A binder at this site on a bacterial SWIM zinc finger family protein faces mixed chemistry: strands, a short helix and loops place hydrophobic side chains among charged and polar ones. It has to cover the greasy parts while satisfying any polar groups it buries. The binder here is a nanobody. None of its versions was made or assayed, so all structures and binding effects are predictions.

Target sequence: MDLMTFIGKSSEANIGKAIREFSFRPPRVEIVEERENLVKAYVSTSEGGNFAVMLSEDTASCGCRDNFQKGEICKHILVLVFHLIKERNP

Starting nanobody: QVQLQESGGGLVQAGGSLRLSCAASGTSISLHNMGWYRQAPGKERELVAGIHRNGNIIYADSVKGRFTISRDNAKNTVYLQMNSLKPEDTAVYYCAVIEPRGLGGGRNKYYWGQGTQVTVSS

Backbone model:
């Protein structure tokens, strides 16, 4: 899957929120399943909560209300995306 | 045309159970987020339970542990099992298809059923 696609579909505001999560206190990312076209993880950020996040070929979802109701690429999704990019490009 | 038909509502005593069904036509439920919403008199419609098209599930805090959402893609039907019902659960319950808009950050498009009344007596 192309991780940059998810960033490209994101708002500037949510990108900024996700970047800030890495600046002071690293977010927690727990990878539960990782395959060629599927990633499932739990993501916790500075605001708390432990959200189920799924990336598939061209879609992303999060257990937060904003993703479910509004369809936005939330900061929790972006935290997972950035985490994966860092792991794959150390 | 997307159409949703709820069934399974009724009158039940507190502590009882009901199972709601939502049969969809005109689309496949596997393509959309599916939700159960409720509206009590004088209140705003609120999300009770949702199932994301990818399988993720969300519940309102007030129903966690008591309600279970599920779906049967082959029957194009979504269910809400409601256990340990309380008088405050009394409302009209609506099934919704929540169609994601293309680009992220947009508002989703909603399709609603007619609703089914659930009344919980004390």
């Amino acid at each position: 899957m192309d991780l940059m696609t998810f960033i490209g579909k994101s708002s500037e505001a949510n990108i900024g929120k996700a970047i800030r999560e890495f600046s002071f206190r690293p977010p927690r990312v727990e990878i539960v399943e990782e395959r060629e076209n599927l990633v499932k993880a739990y993501v916790s950020t500075s605001e708390g909560g432990n959200f189920a996040v799924m990336l598939s070929e061209d879609t992303a979802s999060c257990g937060c209300r904003d993703n479910f109701q509004k369809g936005e690429i939330c900061k929790h999704i972006l935290v997972l995306v950035f985490h994966l990019i860092k792991e794959r490009n150390p | 045309q997307v159409q949703l038909q709820e069934s399974g509502g009724g009158l039940v005593q507190a502590g009882g159970s009901l199972r709601l069904s939502c049969a969809a036509s005109g689309t496949s439920i596997s393509l959309h987020n599916m939700g159960w919403y409720r509206q009590a008199p004088g209140k705003e419609r609120e999300l009770v339970a949702g199932i994301h098209r990818n399988g993720n599930i969300i519940y309102a805090d007030s129903v966690k542990g008591r309600f279970t959402i599920s779906r049967d893609n082959a029957k194009n039907t979504v269910y809400l099992q409601m256990n340990s019902l309380k008088p405050e659960d009394t409302a009209v319950y609506y099934c919704a298809v929540i169609e994601p808009r293309g680009l992220g950050g947009g508002r989703n498009k909603y399709y609603w059923g007619q609703g089914t009344q659930v009344t919980v007596s004390s």

Numbering runs sequentially along each chain, not by an antibody scheme, and residues are the binder's unless assigned to the target. At the start, Asn33, Leu47, Ile58 and Ile98 surround the target's Phe68, while Asn108 and Tyr110 hydrogen-bond to the backbone at or beside it. Each trial is compared with the working design, the best so far.

## Trial 1: N56Q + G106L

Asn56 in CDR2 grazes the target's Ala52, Cys62 and Gly63, and Gly106 in CDR3 brushes its Lys70. The variant underperforms in silico and is dropped. It cannot be placed reliably on the target, so the cause is unclear.

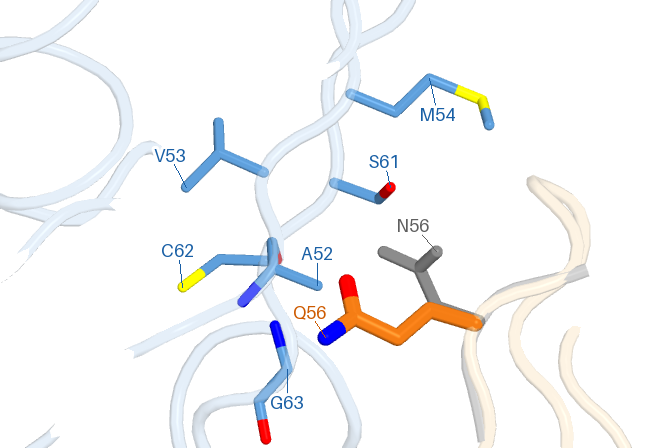
N56Q overlaid on the earlier pose near target Ala52, Cys62 and Gly63, with the old side chain gray, the new one orange and target residues blue. Here and below, any dashes link polar atoms that lie close in one sampled model; some don't hold up in repeat predictions, and the text doesn't count them.

## Trial 2: G35H + G105H

Gly35 in CDR1 lies at the edge of the target's Phe68, while Gly105 has no lasting contact. Predicted affinity is lower, and neither substitution is kept. The pose is uncertain, but a ring at position 35 may crowd the target's phenylalanine.

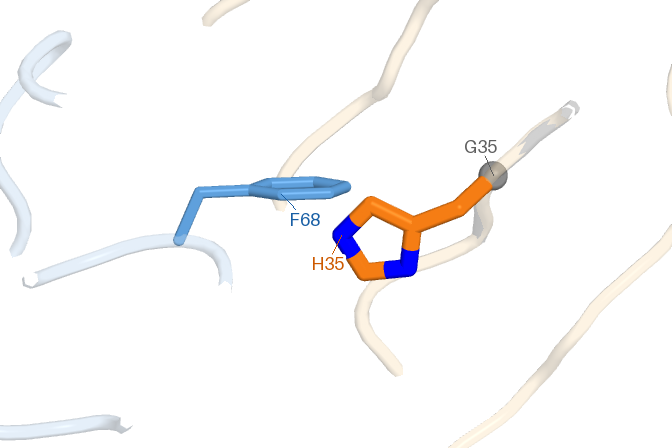
G35H overlaid on the earlier pose beside target Phe68.

## Trial 3: G35V + G106Q

These glycines lightly touch the target's Phe68 and Lys70, respectively. The modelled interaction gets weaker, so both stay. No dependable pose emerges, though even valine may be too large for position 35.

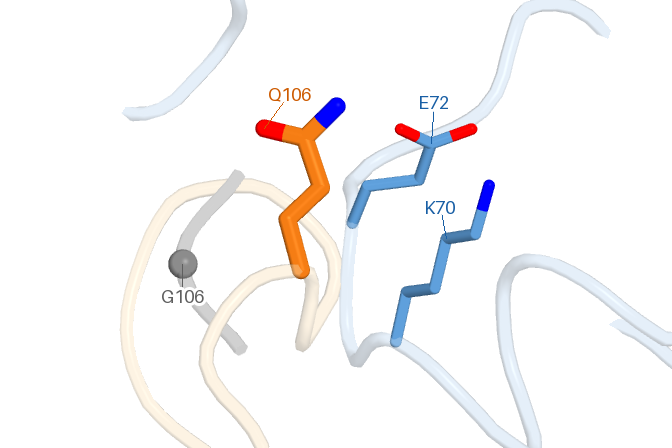
G106Q overlaid on the earlier pose near target Lys70 and Glu72.

## Trial 4: G35R + N56R

Arginines replace Gly35, near the target's Phe68, and Asn56, near its Ala52, Cys62 and Gly63. The predicted effect is negative, and the pair is discarded without a reliable pose. Every side chain tried at 35 accompanies a loss, which suggests limited room, although each comes with a second substitution.

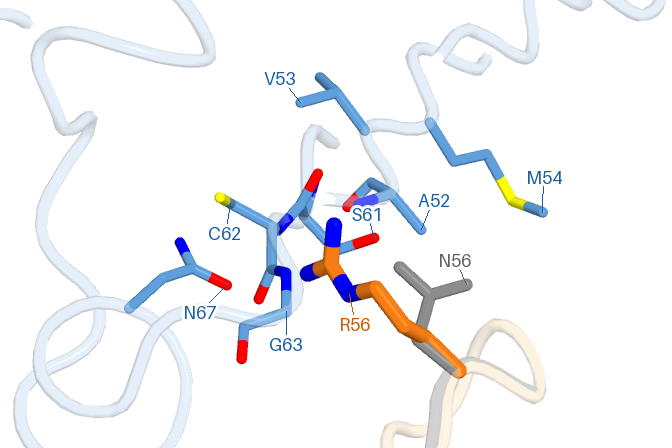
N56R overlaid on the earlier pose near target Ala52, Cys62 and Gly63.

## Trial 5: Y59F + R107Q

Tyr59 skims the target's Arg65, and Arg107 its Lys70. Predicted affinity is essentially unchanged, and the starting sequence remains the working design. Neither replacement holds a contact, so the original touches probably contribute little in this pose.

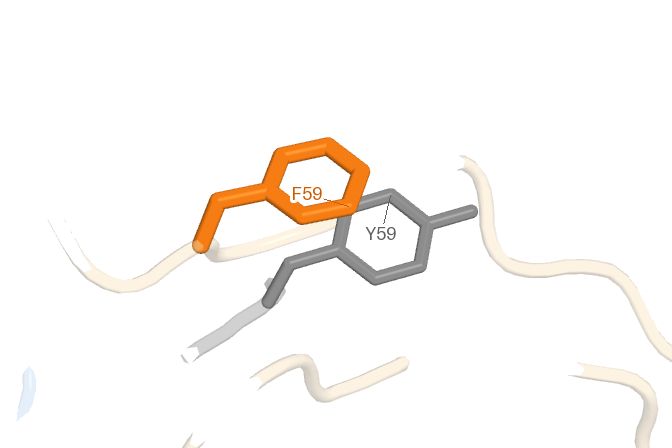
Y59F, with no target residue close enough to draw.

## Trial 6: N54A + I58V

Both substitutions shorten CDR2 side chains. Asn54 hardly reaches the target's Ser61, whereas Ile58 rests against its Gly63, Arg65 and Phe68. The variant outperforms in silico by a wide margin and becomes the working design.

The pose shifts. Val58 now meets the target's Phe51, Cys64, Arg65 and Phe68, and Ala54 grazes its Tyr42 and Ala52. In the framework, Tyr37 packs against the target's Phe68 and bonds to that residue's backbone, while the Arg45 backbone bonds to target Gln69. Asn33, His52 and Asn108 give up earlier hydrogen bonds. Smaller side chains may let the nanobody settle more snugly, but neither substitution can be credited alone.

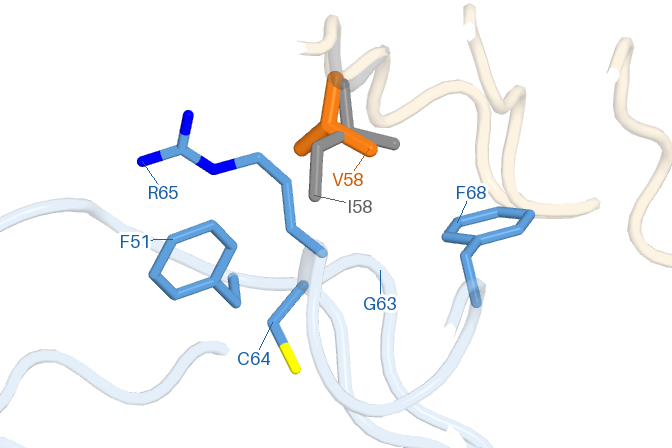
I58V among target Phe51, Cys64, Arg65 and Phe68, with the old binder overlaid on the new pose.

## Trial 7: G50V + H52I

Gly50 borders the target's Phe68. His52 now lies across the target's Ala52, Met54, Cys62 and Gly63 and hydrogen-bonds to its Ser61. This variant is expected to be a much weaker binder and is rejected. Its pose is unresolved, but isoleucine cannot make histidine's bond, and valine may crowd the target's ring.

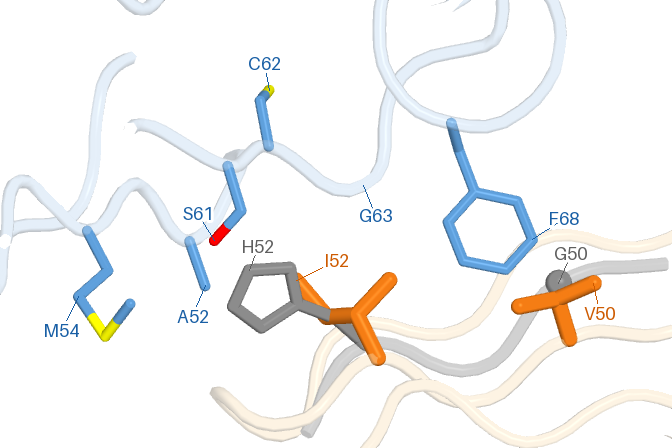
G50V + H52I near target Ala52, Met54, Ser61 and Phe68.

## Trial 8: G106A + Y110I

Gly106 pairs backbone to backbone with the target's Ile73, and Tyr110 hydrogen-bonds to the backbone of its Asn67, Phe68 and Gly71. Predicted affinity falls sharply, so the working design stands. Ala106 only grazes the target's Gly71, and Ile110 holds no contact. Isoleucine lacks tyrosine's reach and hydroxyl, a plausible part of the loss.

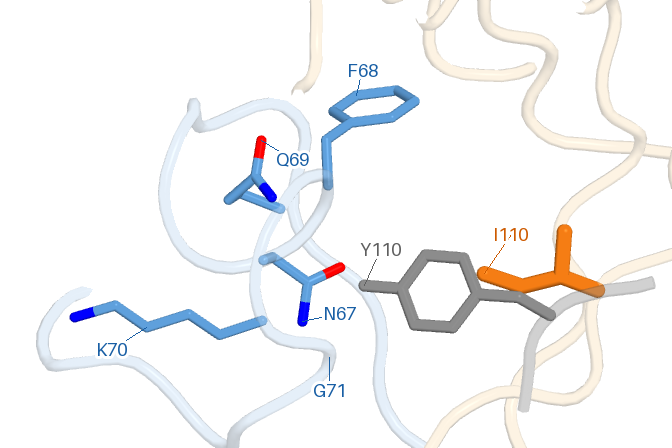
Y110I beside the target stretch from Asn67 to Gly71.

## Trial 9: G50E + N56D

Gly50 sits just off the target's Phe68. Asn56 presses against its Phe51, Ala52 and Gly63, bonding to the Ala52 backbone. The predicted effect is strongly negative, and the pair is set aside. No trustworthy pose is found, but burying carboxylates against this mostly uncharged surface would be costly.

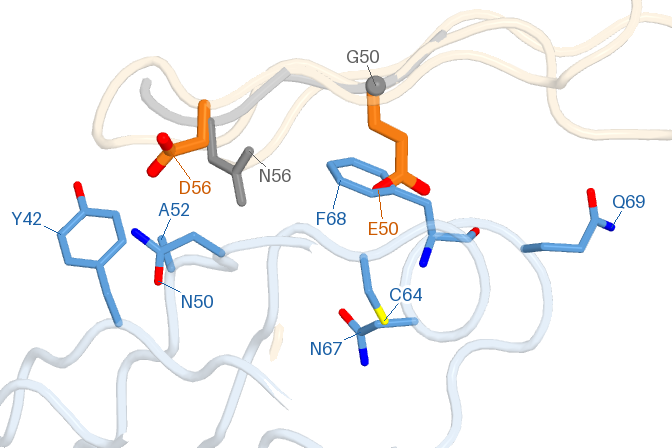
G50E + N56D overlaid on the earlier pose near target Ala52, Cys64 and Phe68.

## Trial 10: G106F + N108R

Gly106 bonds to the backbone of the target's Ile73, and Asn108 hydrogen-bonds to its Asn67 and Gly71. The modelled interaction gets much weaker, and neither substitution survives. Phe106 finds no stable partner. Arg108 still reaches the target's Asn67 backbone but loses the other bonds, and Tyr37 and Val58 lose aromatic packing. Despite new contacts from Asn56 and Leu103, the bulkier loop seems to unseat the binder.

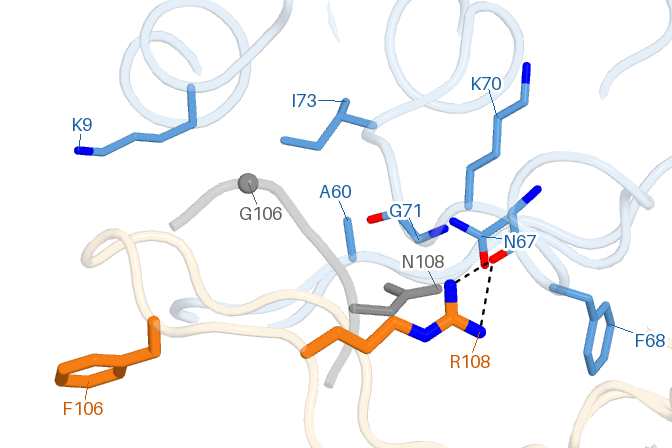
G106F + N108R near target Asn67, Gly71 and Ile73.

## Trial 11: R101V + L103K

In CDR3, Arg101 only brushes the target's Asp58 and Thr59, while Leu103 leans on that aspartate. The variant is expected to be a stronger binder, and both substitutions are carried forward.

Val101 pairs with the backbone of the target's Ala60 and packs against its Ala60 and Ile73. Lys103 takes over from Gly102 in bonding to the target's Asp58 backbone. Valine suits a strand-like pairing in nonpolar surroundings, and lysine suits an acidic neighbor, although no salt bridge appears. Either could contribute.

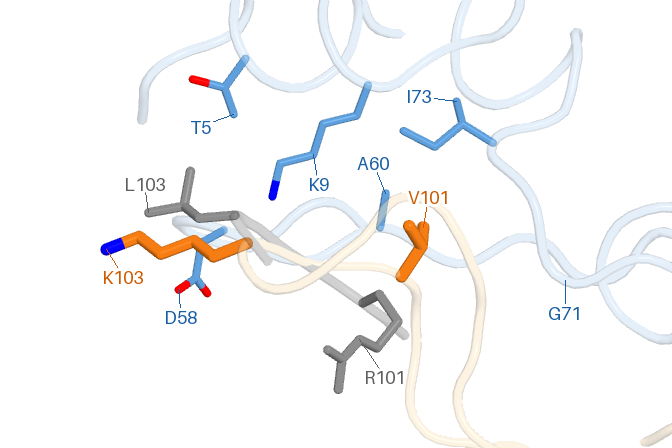
R101V + L103K near target Asp58, Ala60 and Ile73.

## Trial 12: H32S + V58I

His32 has no persistent contact, and Val58 nestles against the target's Phe51, Cys64, Arg65 and Phe68. The predicted effect is about neutral, so the pair is not adopted. Ser32 stays clear of the target, Ile58 keeps only the target's Arg65 and Phe68, and Asn33 trades packing on that phenylalanine for a bond to target Ser61. Position 58 appears to tolerate either branched side chain.

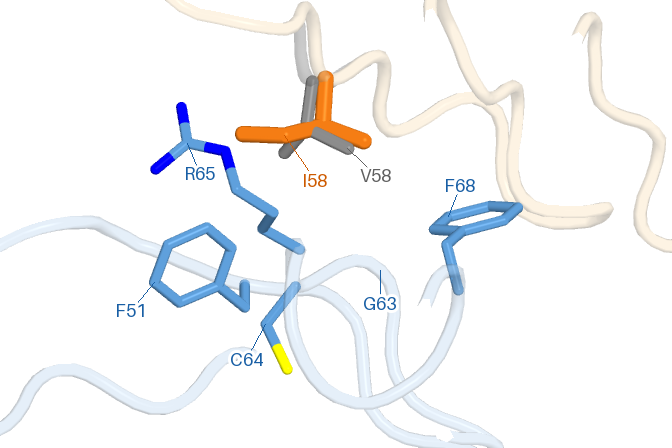
V58I among target Phe51, Cys64, Arg65 and Phe68.

## Trial 13: V101Q + Y110N

Val101 holds the target's Ala60 and Ile73, and Tyr110 bonds to the backbone of its Phe68 and Gly71. The variant underperforms in silico and is dropped. Gln101 merely skims the target's Asp58 and Thr59, as arginine did, and Asn110 loses contact. Being polar is apparently not enough at 110 without the length to reach.

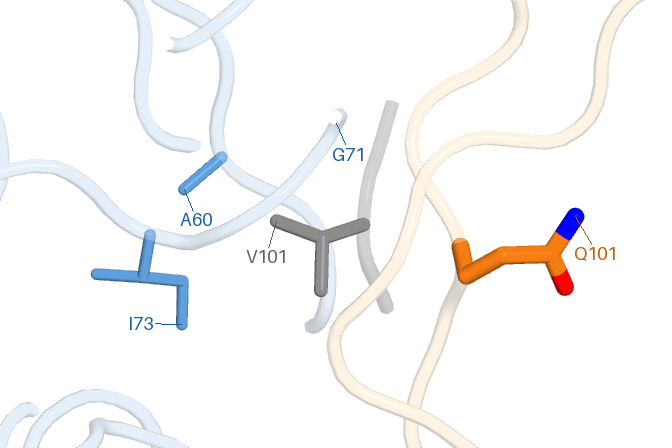
V101Q near target Ala60, Gly71 and Ile73.

## Trial 14: H52D + Y110I

His52 covers the target's strands around Met54 and bonds to its Ser61, while Tyr110 grips the target backbone at Phe68 and Gly71. Predicted affinity is far lower, so both residues stay. Asp52 touches only the target's Gly63, Ile110 disengages, and Asn56 loses its bond to target Ala52. New bonds from Asn33 and Arg53 apparently cannot make up for the two missing rings.

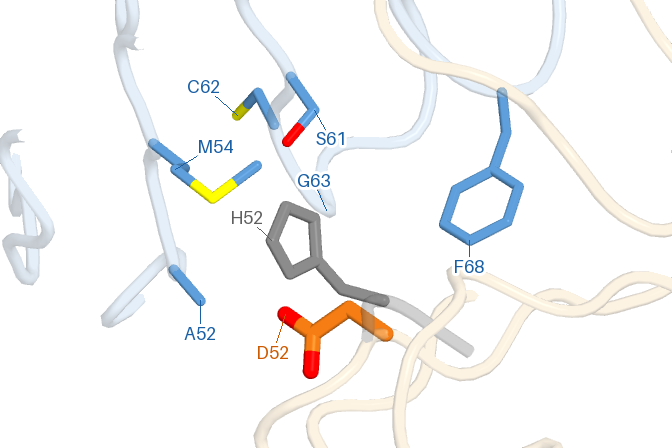
H52D near target Ala52, Met54, Ser61 and Gly63.

## Trial 15: R107M + Y110N

Arg107 now bonds to the backbone of the target's Lys70 and rests on its Gly71, where Tyr110 also bonds. The modelled interaction gets weaker, and the working design is retained. Met107 just grazes the target's Phe68 and Gln69, Asn110 makes no lasting contact, and Tyr37 and Arg45 lose contacts too. These CDR3 bonds may help keep the framework seated.

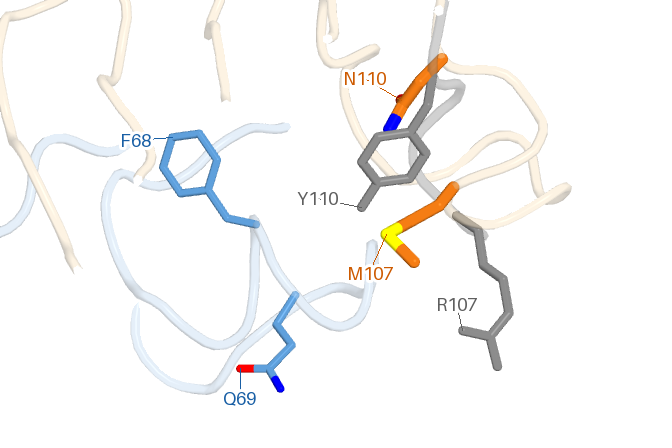
R107M + Y110N near target Phe68 and Gln69, with the old binder overlaid on the new pose.

## Trial 16: R53F + I98F

Arg53 lies against the target's Met54, and Ile98 against its Phe68. The predicted effect is large and negative, so the pair is discarded. Each phenylalanine keeps the old partner, but His52 loses the target's Met54 and Val58 its Phe51. The rings may displace their neighbors, though the contacts hardly explain so large a drop.

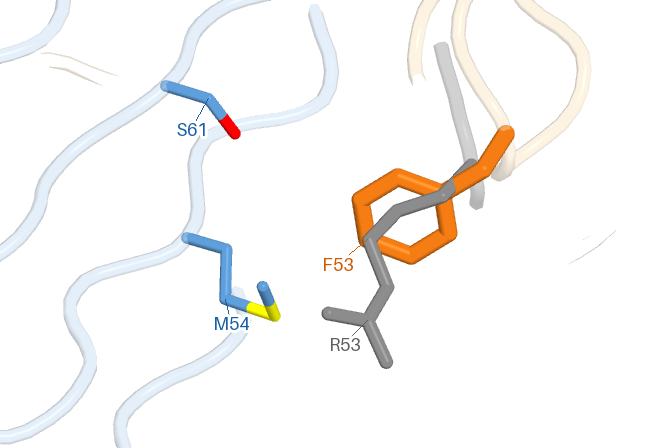
R53F beside target Met54 and Ser61.

## Trial 17: R53Y + Y110G

Arg53 contacts the target's Met54, and Tyr110 the backbone of its Phe68 and Gly71. This variant is expected to be a far weaker binder and is not kept. Tyr53 stays on the methionine, but His52 again loses it. Gly110 has no side chain to bond with, and Tyr37 and Arg45 lose contacts. Both substitutions may share the blame.

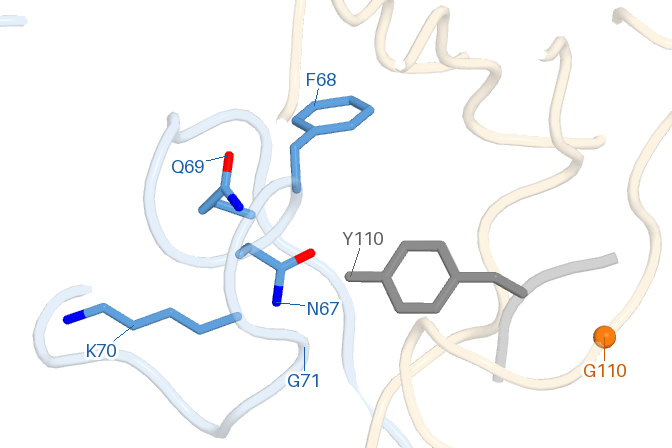
Y110G beside the target stretch from Asn67 to Gly71.

## Trial 18: H32S + G106N

His32 has no regular partner, and Gly106 now only flanks the target's Lys9, Gly71, Glu72 and Ile73. Predicted affinity is higher, and the variant becomes the working design.

Asn106 packs against the target's Lys9, while Asn33, Asn56 and Pro100 each shed some packing. Asparagine can adopt turn conformations usually favored by glycine, which may suit this loop. Ser32 still makes no steady contact, so Asn106 is the likelier contributor, though it is never tried alone.

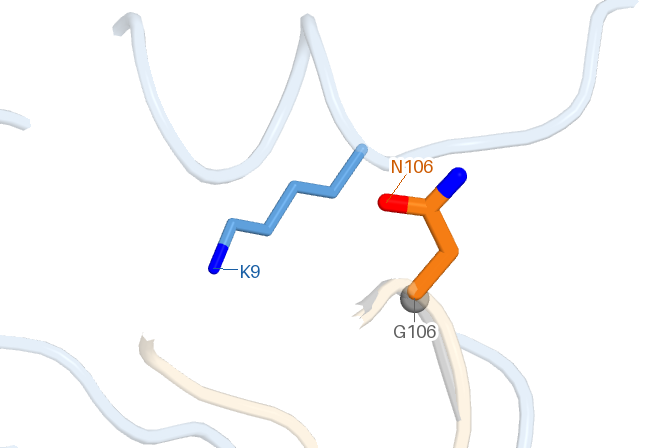
G106N beside target Lys9.

## Trial 19: P100V + R107N

Pro100 rests on the target's Ser61. Arg107 bonds to the target's Lys70 backbone, covers its Gly71 and forms a salt bridge with its Glu72. The variant underperforms badly in silico and is rejected, with no credible pose. Asparagine cannot form the salt bridge, and losing proline may loosen CDR3.

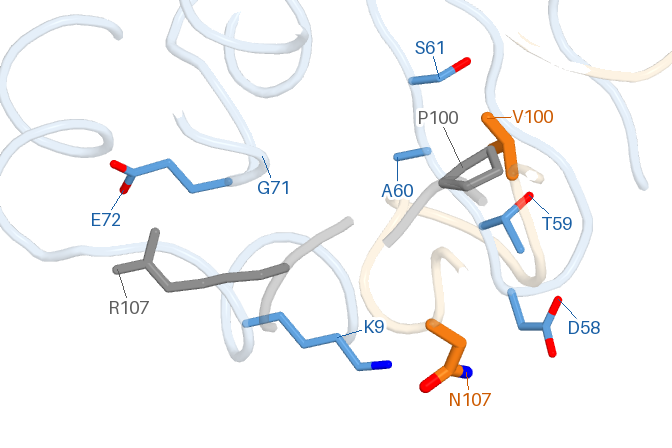
P100V + R107N overlaid on the earlier pose near target Ser61, Gly71 and Glu72.

## What the predictions favor

The best design comes from trial 18 and carries H32S + N54A + I58V + R101V + L103K + G106N. It is expected to be a much stronger binder than the start, and its interface is modelled with confidence.

Final nanobody: QVQLQESGGGLVQAGGSLRLSCAASGTSISLSNMGWYRQAPGKERELVAGIHRAGNIVYADSVKGRFTISRDNAKNTVYLQMNSLKPEDTAVYYCAVIEPVGKGGNRNKYYWGQGTQVTVSS

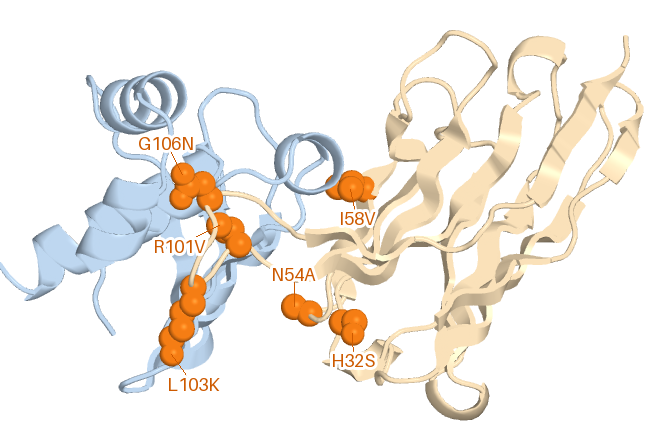
The final complex, with the target pale blue, the binder pale orange and side chains that differ from the start as orange spheres.

Because the substitutions come in pairs, single-position preferences are inferences. The predictions favor enclosing the target's Phe68 with Tyr37, Leu47, Ile98 and a branched hydrophobic residue at 58, with framework Asp61 pairing with the target's Arg65 nearby. Against the target's strands they favor His52 for packing and hydrogen bonding, Arg53 beside it, a neutral amide at 56, and Pro100 followed by a compact nonpolar residue at 101.

The target's backbone from Asn67 to Gly71 calls for well-placed hydrogen-bonding groups, supplied by Arg107, Asn108 and Tyr110. At the edges, the models favor a positive charge at 107 for the target's Glu72, lysine at 103 near its Asp58, and asparagine at 106 against its Lys9.

The predictions argue against adding side chains at Gly35 or Gly50, acids at 52 or 56, aromatic rings at 53 or 98, or large hydrophobic residues at 106. Above all they argue against replacing Tyr110, since every variant without it loses that contact and has lower predicted affinity.